# Antibody substitutions against an HMA domain-containing protein

The target, an HMA domain-containing protein: MTKKLTFKTNIKCNGCIATVTPFFQKNESIKKWSVDLESPDRVLTVELEGGKASEVENLIKEAGYVSEPIG

The starting antibody Fv, numbered sequentially along each chain: VH: QVQLVQSGAEVKKPGSSVKVSCKASGYTFTDSSISWVRQAPGQGLEYLGIISILVDSTNYNEKFKGRVTITADKSTSTAYMELSSLRSEDTAVYYCARGYLVGADDDESGNVWGQGTMVTVSS VL: DVVMTQSPLSLPVTLGQPASISCRSSQSLVDSEGNTLLYWFQQRPGQSPRRLIYELSNRDSGVPDRFSGSGSGTDFTLKISRVEAEDVGVYYCMQFLQIPRTFGQGTKLEIK

Structure prediction before any mutation:
């Protein structure tokens, strides 16, 4: 079933989005994602079908960014 | 069709408070922040503050600290800005604006502003 | 607070001619990753502001390609290559590096 996960991140910009996009696109479990670039916390929302939150955190790290799960 | 609809114009006396609402539709309310900006007649834009809806975290322009309170009601998808101890200098149009979402689906992307709420403070 | 200074404050332009608006910040708007957090907004008469340019030079969705942004860490320019009647309004730069977000004074673009 689909889970909704949220993260504080340092993803600040459209160039940053372009960098993370291929990492998210390669993961079959990620069905939808968005980043609020104007939030001070740069909140990333991810909808997963299968898979784990740690996999999303690893993808963010591999893309060169930092994440902290919310909630 | 992301939309922010604000409450109607208000006329207030000095020393009172005003609470302006901003109802969001067309996107998932908790995915984005809401900021508040005002514009005095014939003047430029002035930032008041922002709320990150999901985490219920606020950050205010220190100029207004102690007088401005920004809140949100997730059940009605509505943000609020309350300004207390009103002065004639607070006469302005007050805008809410949704933060810039970027993601896999473009349908919800972009920066969106409410229509503005005129608040007039006069004796 | 970061002070944003625009020039000119009033800009009469002939239809079809280019327009150029300058904005200066009191400190660099470049973040630790090399992004320049400078935004441009347009406010048409009687309307809410609308974002035109984000992060120095990127046009927002639906913004015509006649609008372009450029600059350095403290000096920025918004250009309109060919002014159209719909471009009448006030243009604001805004820094997005620090809270509070701060705006320039605005540049009123008019057709003469």
């Amino acid at each position: 079933m689909t889970k909704k996960l949220t993260f504080k991140t340092n993803i600040k910009c459209n160039g940053c989005i372009a960098t993370v996009t291929p990492f998210f696109q390669k993961n079959e479990s990620i069905k939808k994602w968005s980043v609020d670039l104007e939030s001070p916390d740069r909140v990333l929302t991810v909808e997963l079908e299968g898979g784990k939150a740690s996999e999303v955190e690893n993808l963010i790290k591999e893309a060169g960014y930092v994440s902290e799960p919310i909630g | 069709q992301v939309q922010l609809v604000q409450s109607g114009a208000e006329v207030k006396k000095p020393g009172s408070s005003v609470k302006v609402s901003c109802k969001a539709s067309g996107y998932t309310f908790t995915d984005s922040s809401i900021s508040w900006v005002r514009q005095a007649p014939g003047q430029g834009l002035e930032y008041l503050g922002i709320i990150s809806i999901l985490v219920d975290s606020t950050n205010y322009n220190e100029k207004f600290k102690g007088r401005v309170t920004i809140t949100a009601d997730k059940s009605t998808s509505t943000a609020y800005m309350e300004l207390s101890s009103l002065r004639s200098e607070d006469t302005a149009v007050y805008y809410c604006a949704r933060g810039y979402l970027v993601g896999a689906d473009d349908d919800e992307s972009g920066n969106v502003w409410g229509q503005g709420t005129m608040v007039t403070v006069s004796s | 607070d970061v002070v944003m200074t625009q020039s000119p404050l009033s800009l009469p332009v002939t239809l079809g001619q280019p327009a150029s608006i300058s904005c200066r910040s009191s400190q660099s708007l470049v973040d630790s990753e090399g992004n320049t957090l400078l935004y441009w907004f347009q406010q048409r008469p009687g309307q809410s502001p609308r974002r035109l340019i984000y992060e120095l030079s990127n046009r927002d969705s639906g913004v015509p390609d006649r609008f372009s942004g450029s600059g350095s860490g403290t000096d920025f320019t918004l250009k309109i290559s060919r002014v159209e009647a719909e471009d009448v309004g006030v243009y604001y730069c805004m820094q997005f590096l620090q809270i509070p977000r701060t705006f320039g004074q605005g540049t009123k673009l008019e057709i003469k």

Every structure and effect on binding described here comes from computation, not experiment.

## Heavy-chain D105→E

The predicted consequence of heavy-chain D105→E for complex formation is essentially nil. The aspartate, in CDR-H3, only grazes target K32. Glutamate offers the same charge with a longer reach, but it cannot be placed reliably, so its contacts are unknown. The starting design remains the current lead.

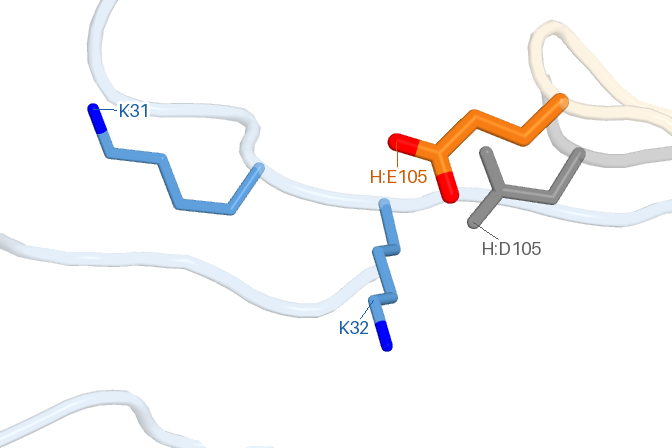
Heavy-chain D105→E, with the old side chain in gray, the new one in orange, and target K31 and K32 in blue. These views use one predicted model apiece and draw its polar contacts as dashes; the discussion ignores those that don't recur across predictions.

## Heavy-chain S33→I + light-chain F96→K

Heavy-chain S33→I + light-chain F96→K is predicted to make the antibody bind worse, and the pair is dropped. In the current lead, S33 hydrogen-bonds to target D36 through backbone and side chain, while F96 rests against target L37 and E38. The mutant's structure is uncertain, but losing either the hydroxyl or the aromatic ring could be costly.

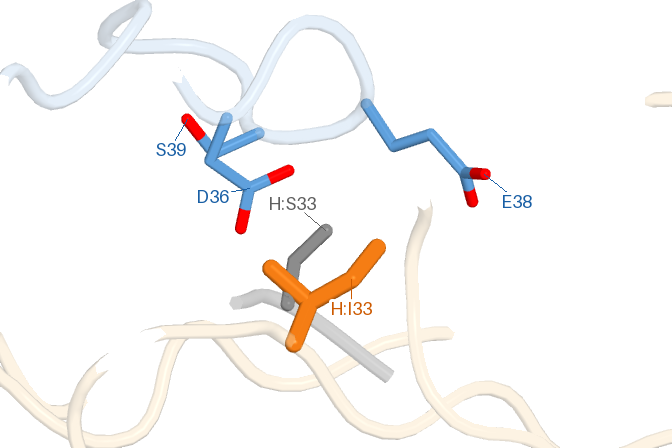
Heavy-chain S33→I beside target D36, E38 and S39.

## Heavy-chain Y100→F + A104→S

The heavy-chain Y100→F + A104→S substitutions enhance predicted affinity, and this mutant becomes the current lead. Position 100 keeps its backbone hydrogen bond with target L37, though its packing against target L37 and E38 falls away. Serine at 104 preserves alanine's packing and backbone pairing with target W33, and its hydroxyl adds a hydrogen bond to that residue's backbone. This bond plausibly helps, but neither substitution is tested alone.

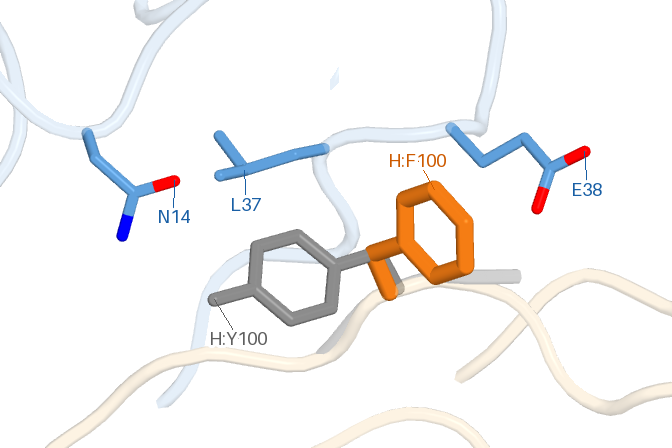
Heavy-chain Y100→F beside target N14, L37 and E38.

## Heavy-chain S32→M + light-chain F96→M

Benchmarked against the current lead, the heavy-chain S32→M + light-chain F96→M mutant ranks lower for predicted binding and is set aside. Either residue at heavy-chain 32 merely brushes target D36. At light-chain 96, methionine only skims target L37 and E38, where phenylalanine packs. A flexible chain may be a poor replacement for a flat ring here, despite new packing elsewhere on target E38 and P40, although the other substitution could share the blame.

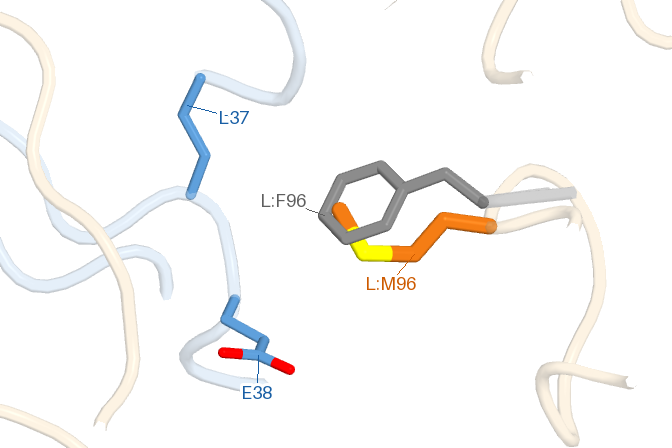
Light-chain F96→M beside target L37 and E38.

## Light-chain F96→Y

With light-chain F96→Y, the antibody is expected to bind about as tightly as the current lead, which stays. Tyrosine still lies against target E38 and hydrogen-bonds to its backbone, but gives up packing on target L37. Among other shifts, light-chain R51 gains a salt bridge to target E38, while light-chain S32 loses a hydrogen bond to target K12. Gains and losses appear to cancel.

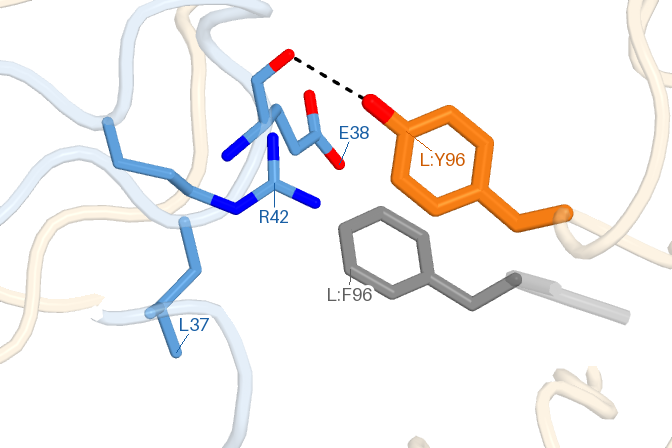
Light-chain F96→Y beside target L37, E38 and R42.

## Heavy-chain L54→K + light-chain Y39→L

Heavy-chain L54→K + light-chain Y39→L makes no real difference to modelled complex formation and is not kept. Lysine packs against target T6 as leucine does, presumably through the hydrocarbon part of its side chain. Light-chain Y39 has only a glancing contact with target N14, so little seems lost when leucine makes no consistent contact.

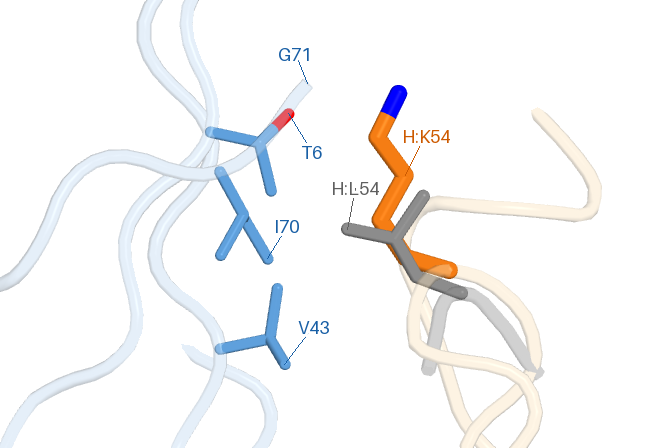
Heavy-chain L54→K beside target T6, V43, I70 and G71.

## Heavy-chain V55→M

Heavy-chain V55→M leaves predicted binding about the same, so valine stays. The longer methionine keeps the contact with target I70 and also reaches target K8, but nearby heavy-chain S52 loses its hydrogen bond to target S39. That loss may offset the extra packing.

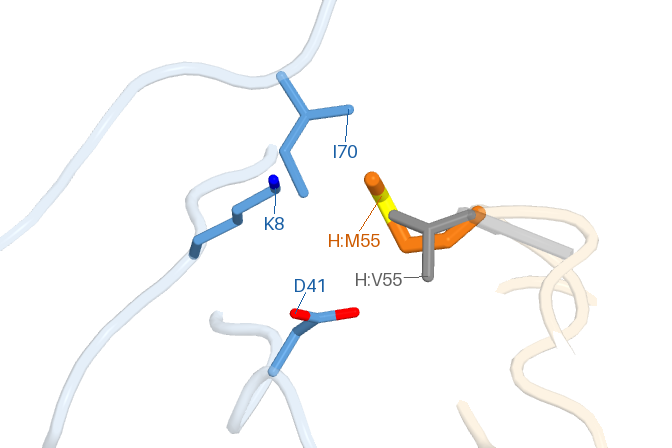
Heavy-chain V55→M beside target K8, D41 and I70.

## Light-chain L37→F

The light-chain L37→F substitution enhances computed affinity and joins the current lead. Leucine at this CDR-L1 position has no lasting contact with the target, whereas phenylalanine settles against target C13, suggesting that the larger ring fills a gap. The surroundings adjust too: for example, light-chain D31 gains a salt bridge to target K12, while light-chain F96 loses its packing on target L37.

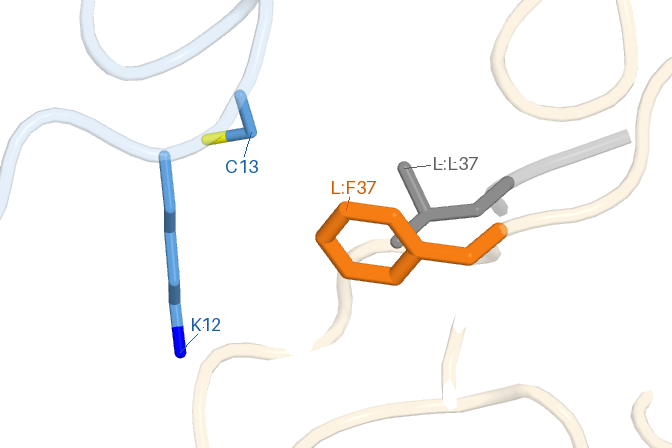
Light-chain L37→F beside target K12 and C13.

## Heavy-chain S33→H + light-chain Y54→L

Against the current lead, the heavy-chain S33→H + light-chain Y54→L mutant ranks far lower for predicted binding and is discarded. Histidine retains the hydrogen bonds to target D36 and adds packing on target D36, S39 and P40. Light-chain position 54 still meets target N14.

The losses lie elsewhere: heavy-chain I50 leaves target P40, heavy-chain S52 loses its bond to target S39, and light-chain R101 loses its salt bridge to target E38. The bulky histidine may displace this target loop, though the missing tyrosine could also matter. More contact at one residue need not improve the whole interface.

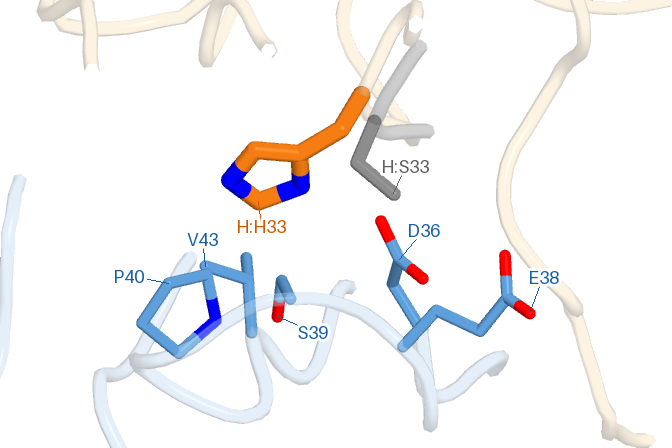
Heavy-chain S33→H beside target D36, E38, S39, P40 and V43.

## Heavy-chain F100→H

For heavy-chain F100→H, the predicted consequence is a gain in binding, and the mutant becomes the current lead. Like phenylalanine in the preceding lead, histidine pairs with the backbone of target L37 and packs against target L37 and E38. Elsewhere, heavy-chain D105 gains packing on target K32, while heavy-chain S52 and V55 loosen their hold on target S39 and I70. These contacts do not clearly explain the gain, though a smaller, polar ring may suit the acidic surroundings.

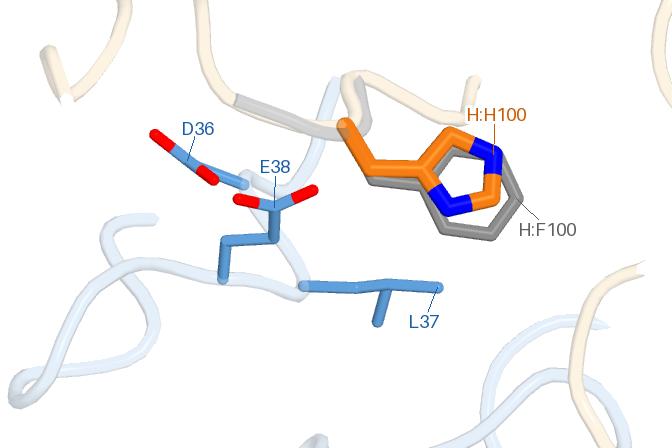
Heavy-chain F100→H beside target D36, L37 and E38.

## Heavy-chain S104→R + light-chain E33→D

Heavy-chain S104→R + light-chain E33→D makes the antibody bind worse in the prediction, so neither is kept. Arginine maintains the packing and backbone pairing with target W33 but lacks serine's side-chain hydrogen bond, and heavy-chain H100 stops packing against target L37. Light-chain D33 forms a salt bridge with target K12, which apparently cannot compensate.

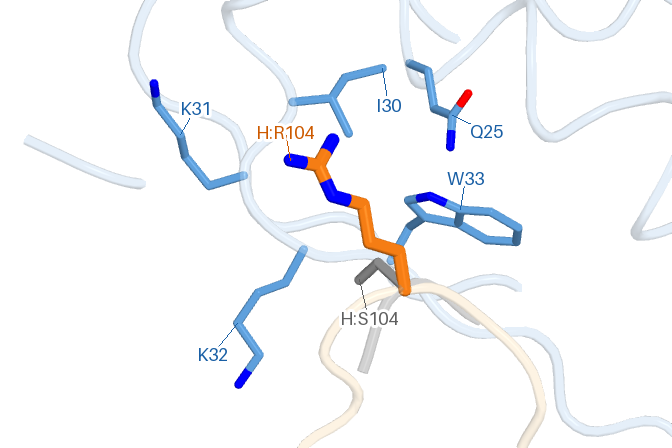
Heavy-chain S104→R beside target Q25, I30, K31, K32 and W33.

## Heavy-chain S33→E + S52→E + G103→V

The heavy-chain S33→E + S52→E + G103→V substitutions sharply reduce predicted affinity, and the current lead stands. None of the new residues can be positioned with confidence, so we reason from the old contacts. S33 bonds to target D36 and S52 sits near target D41, so glutamates would probably bring both crowding and charge repulsion. Replacing G103, at the edge of target W33 and S34, might also strain the CDR-H3 backbone.

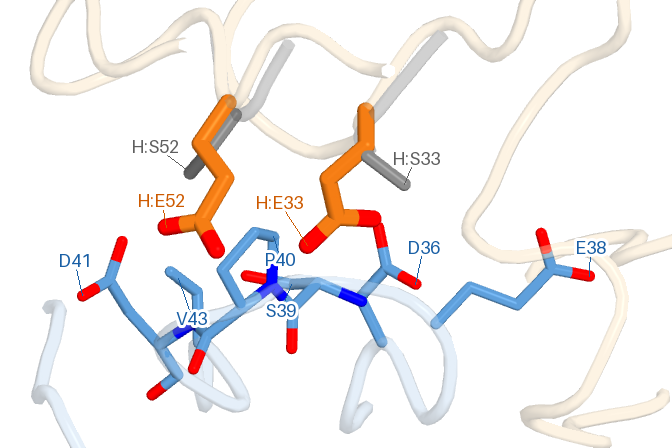
Heavy-chain S52→E + S33→E, laid onto the earlier design's pose, beside target D36, E38, S39, P40, D41 and V43.

## Heavy-chain L54→S + light-chain E33→N + light-chain N35→S

Heavy-chain L54→S + light-chain E33→N + light-chain N35→S gives a tighter predicted binder, which becomes the current lead. The substituted residues offer little explanation. Heavy-chain S54 gives up leucine's packing on target T6 and I70, light-chain position 33 trades a faint contact with target K12 for faint ones with target C13 and C16, and light-chain S35 stays against target C13.

Nearby, heavy-chain S52 regains its hydrogen bond to target S39 and heavy-chain V55 its packing on target I70, although light-chain D31 loses its salt bridge. A smaller residue may let CDR-H2 seat better, but the substitutions' effects cannot be separated.

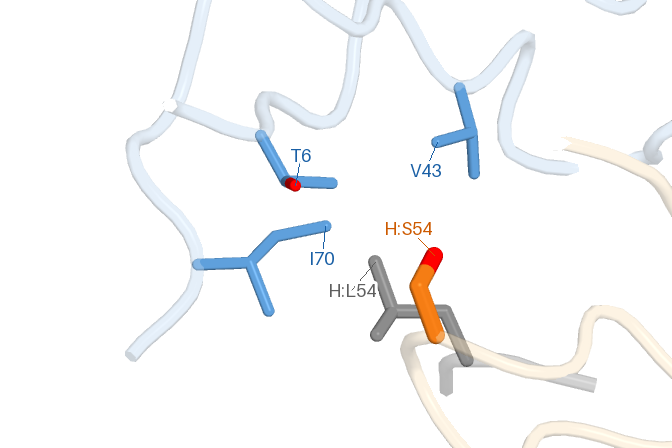
Heavy-chain L54→S beside target T6, V43 and I70.

## Heavy-chain T30→K

Heavy-chain T30→K has little consequence for computed binding, and threonine is retained. It hydrogen-bonds to target K4, whereas lysine finds no stable partner on the target. The bond therefore seems dispensable, perhaps because heavy-chain D31 also engages target K4.

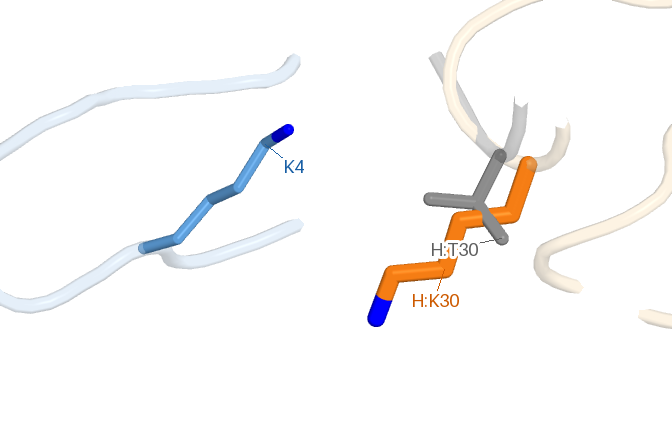
Heavy-chain T30→K beside target K4.

## Heavy-chain L101→F

Heavy-chain L101→F is expected to make the antibody bind worse, so leucine stays. Both side chains lie against target D36, and the contacts leave the loss unexplained. The larger, rigid ring may fit poorly between neighbors whose backbones bond to the target.

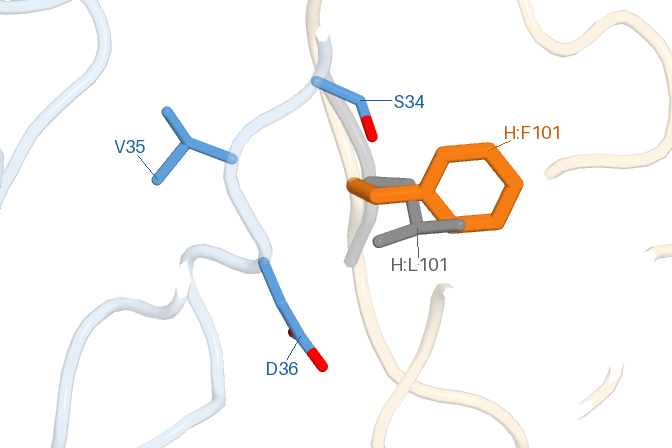
Heavy-chain L101→F beside target S34, V35 and D36.

## The final design and what the target wants

The best design combines heavy-chain L54→S + Y100→H + A104→S with light-chain E33→N + N35→S + L37→F. Its predicted binding is far better than the starting design's, and its interface is modelled with confidence.

Its sequence: VH: QVQLVQSGAEVKKPGSSVKVSCKASGYTFTDSSISWVRQAPGQGLEYLGIISISVDSTNYNEKFKGRVTITADKSTSTAYMELSSLRSEDTAVYYCARGHLVGSDDDESGNVWGQGTMVTVSS VL: DVVMTQSPLSLPVTLGQPASISCRSSQSLVDSNGSTFLYWFQQRPGQSPRRLIYELSNRDSGVPDRFSGSGSGTDFTLKISRVEAEDVGVYYCMQFLQIPRTFGQGTKLEIK

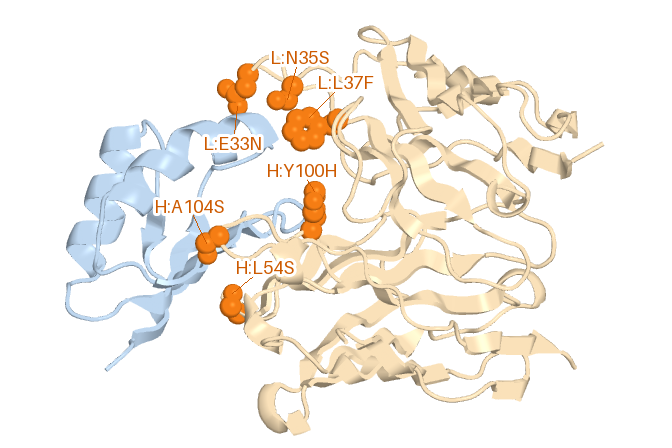
The whole final complex, with the target in pale blue, the binder in pale orange, and side chains that differ from the start as orange spheres.

The predictions favor a CDR-H3 whose backbone pairs with target W33, V35 and L37, through heavy-chain positions 104, 102 and 100 respectively. They favor histidine at 100 and leucine over phenylalanine at 101, with a hydrophobic valine retained at 102 and, probably, a small hydrogen-bond donor at 104.

Along target D36 to P40, the best models keep small hydroxyl side chains at heavy-chain 33 and 52, an aromatic ring at light-chain 96, and light-chain R51 and R101 as salt-bridge partners for target E38. At target C13 and N14, they favor phenylalanine at light-chain 37, alongside light-chain S35, Y54 and E55. Acidic heavy-chain D31 and D105 meet target K4 and K32, while heavy-chain I50 and V55 supply hydrophobic packing.

The predictions argue against bulky or acidic residues at heavy-chain 33, non-aromatic residues at light-chain 96 and arginine at heavy-chain 104, although each warning rests on combined substitutions. They also suggest avoiding new contacts that come at the expense of a neighbor's hydrogen bond or salt bridge.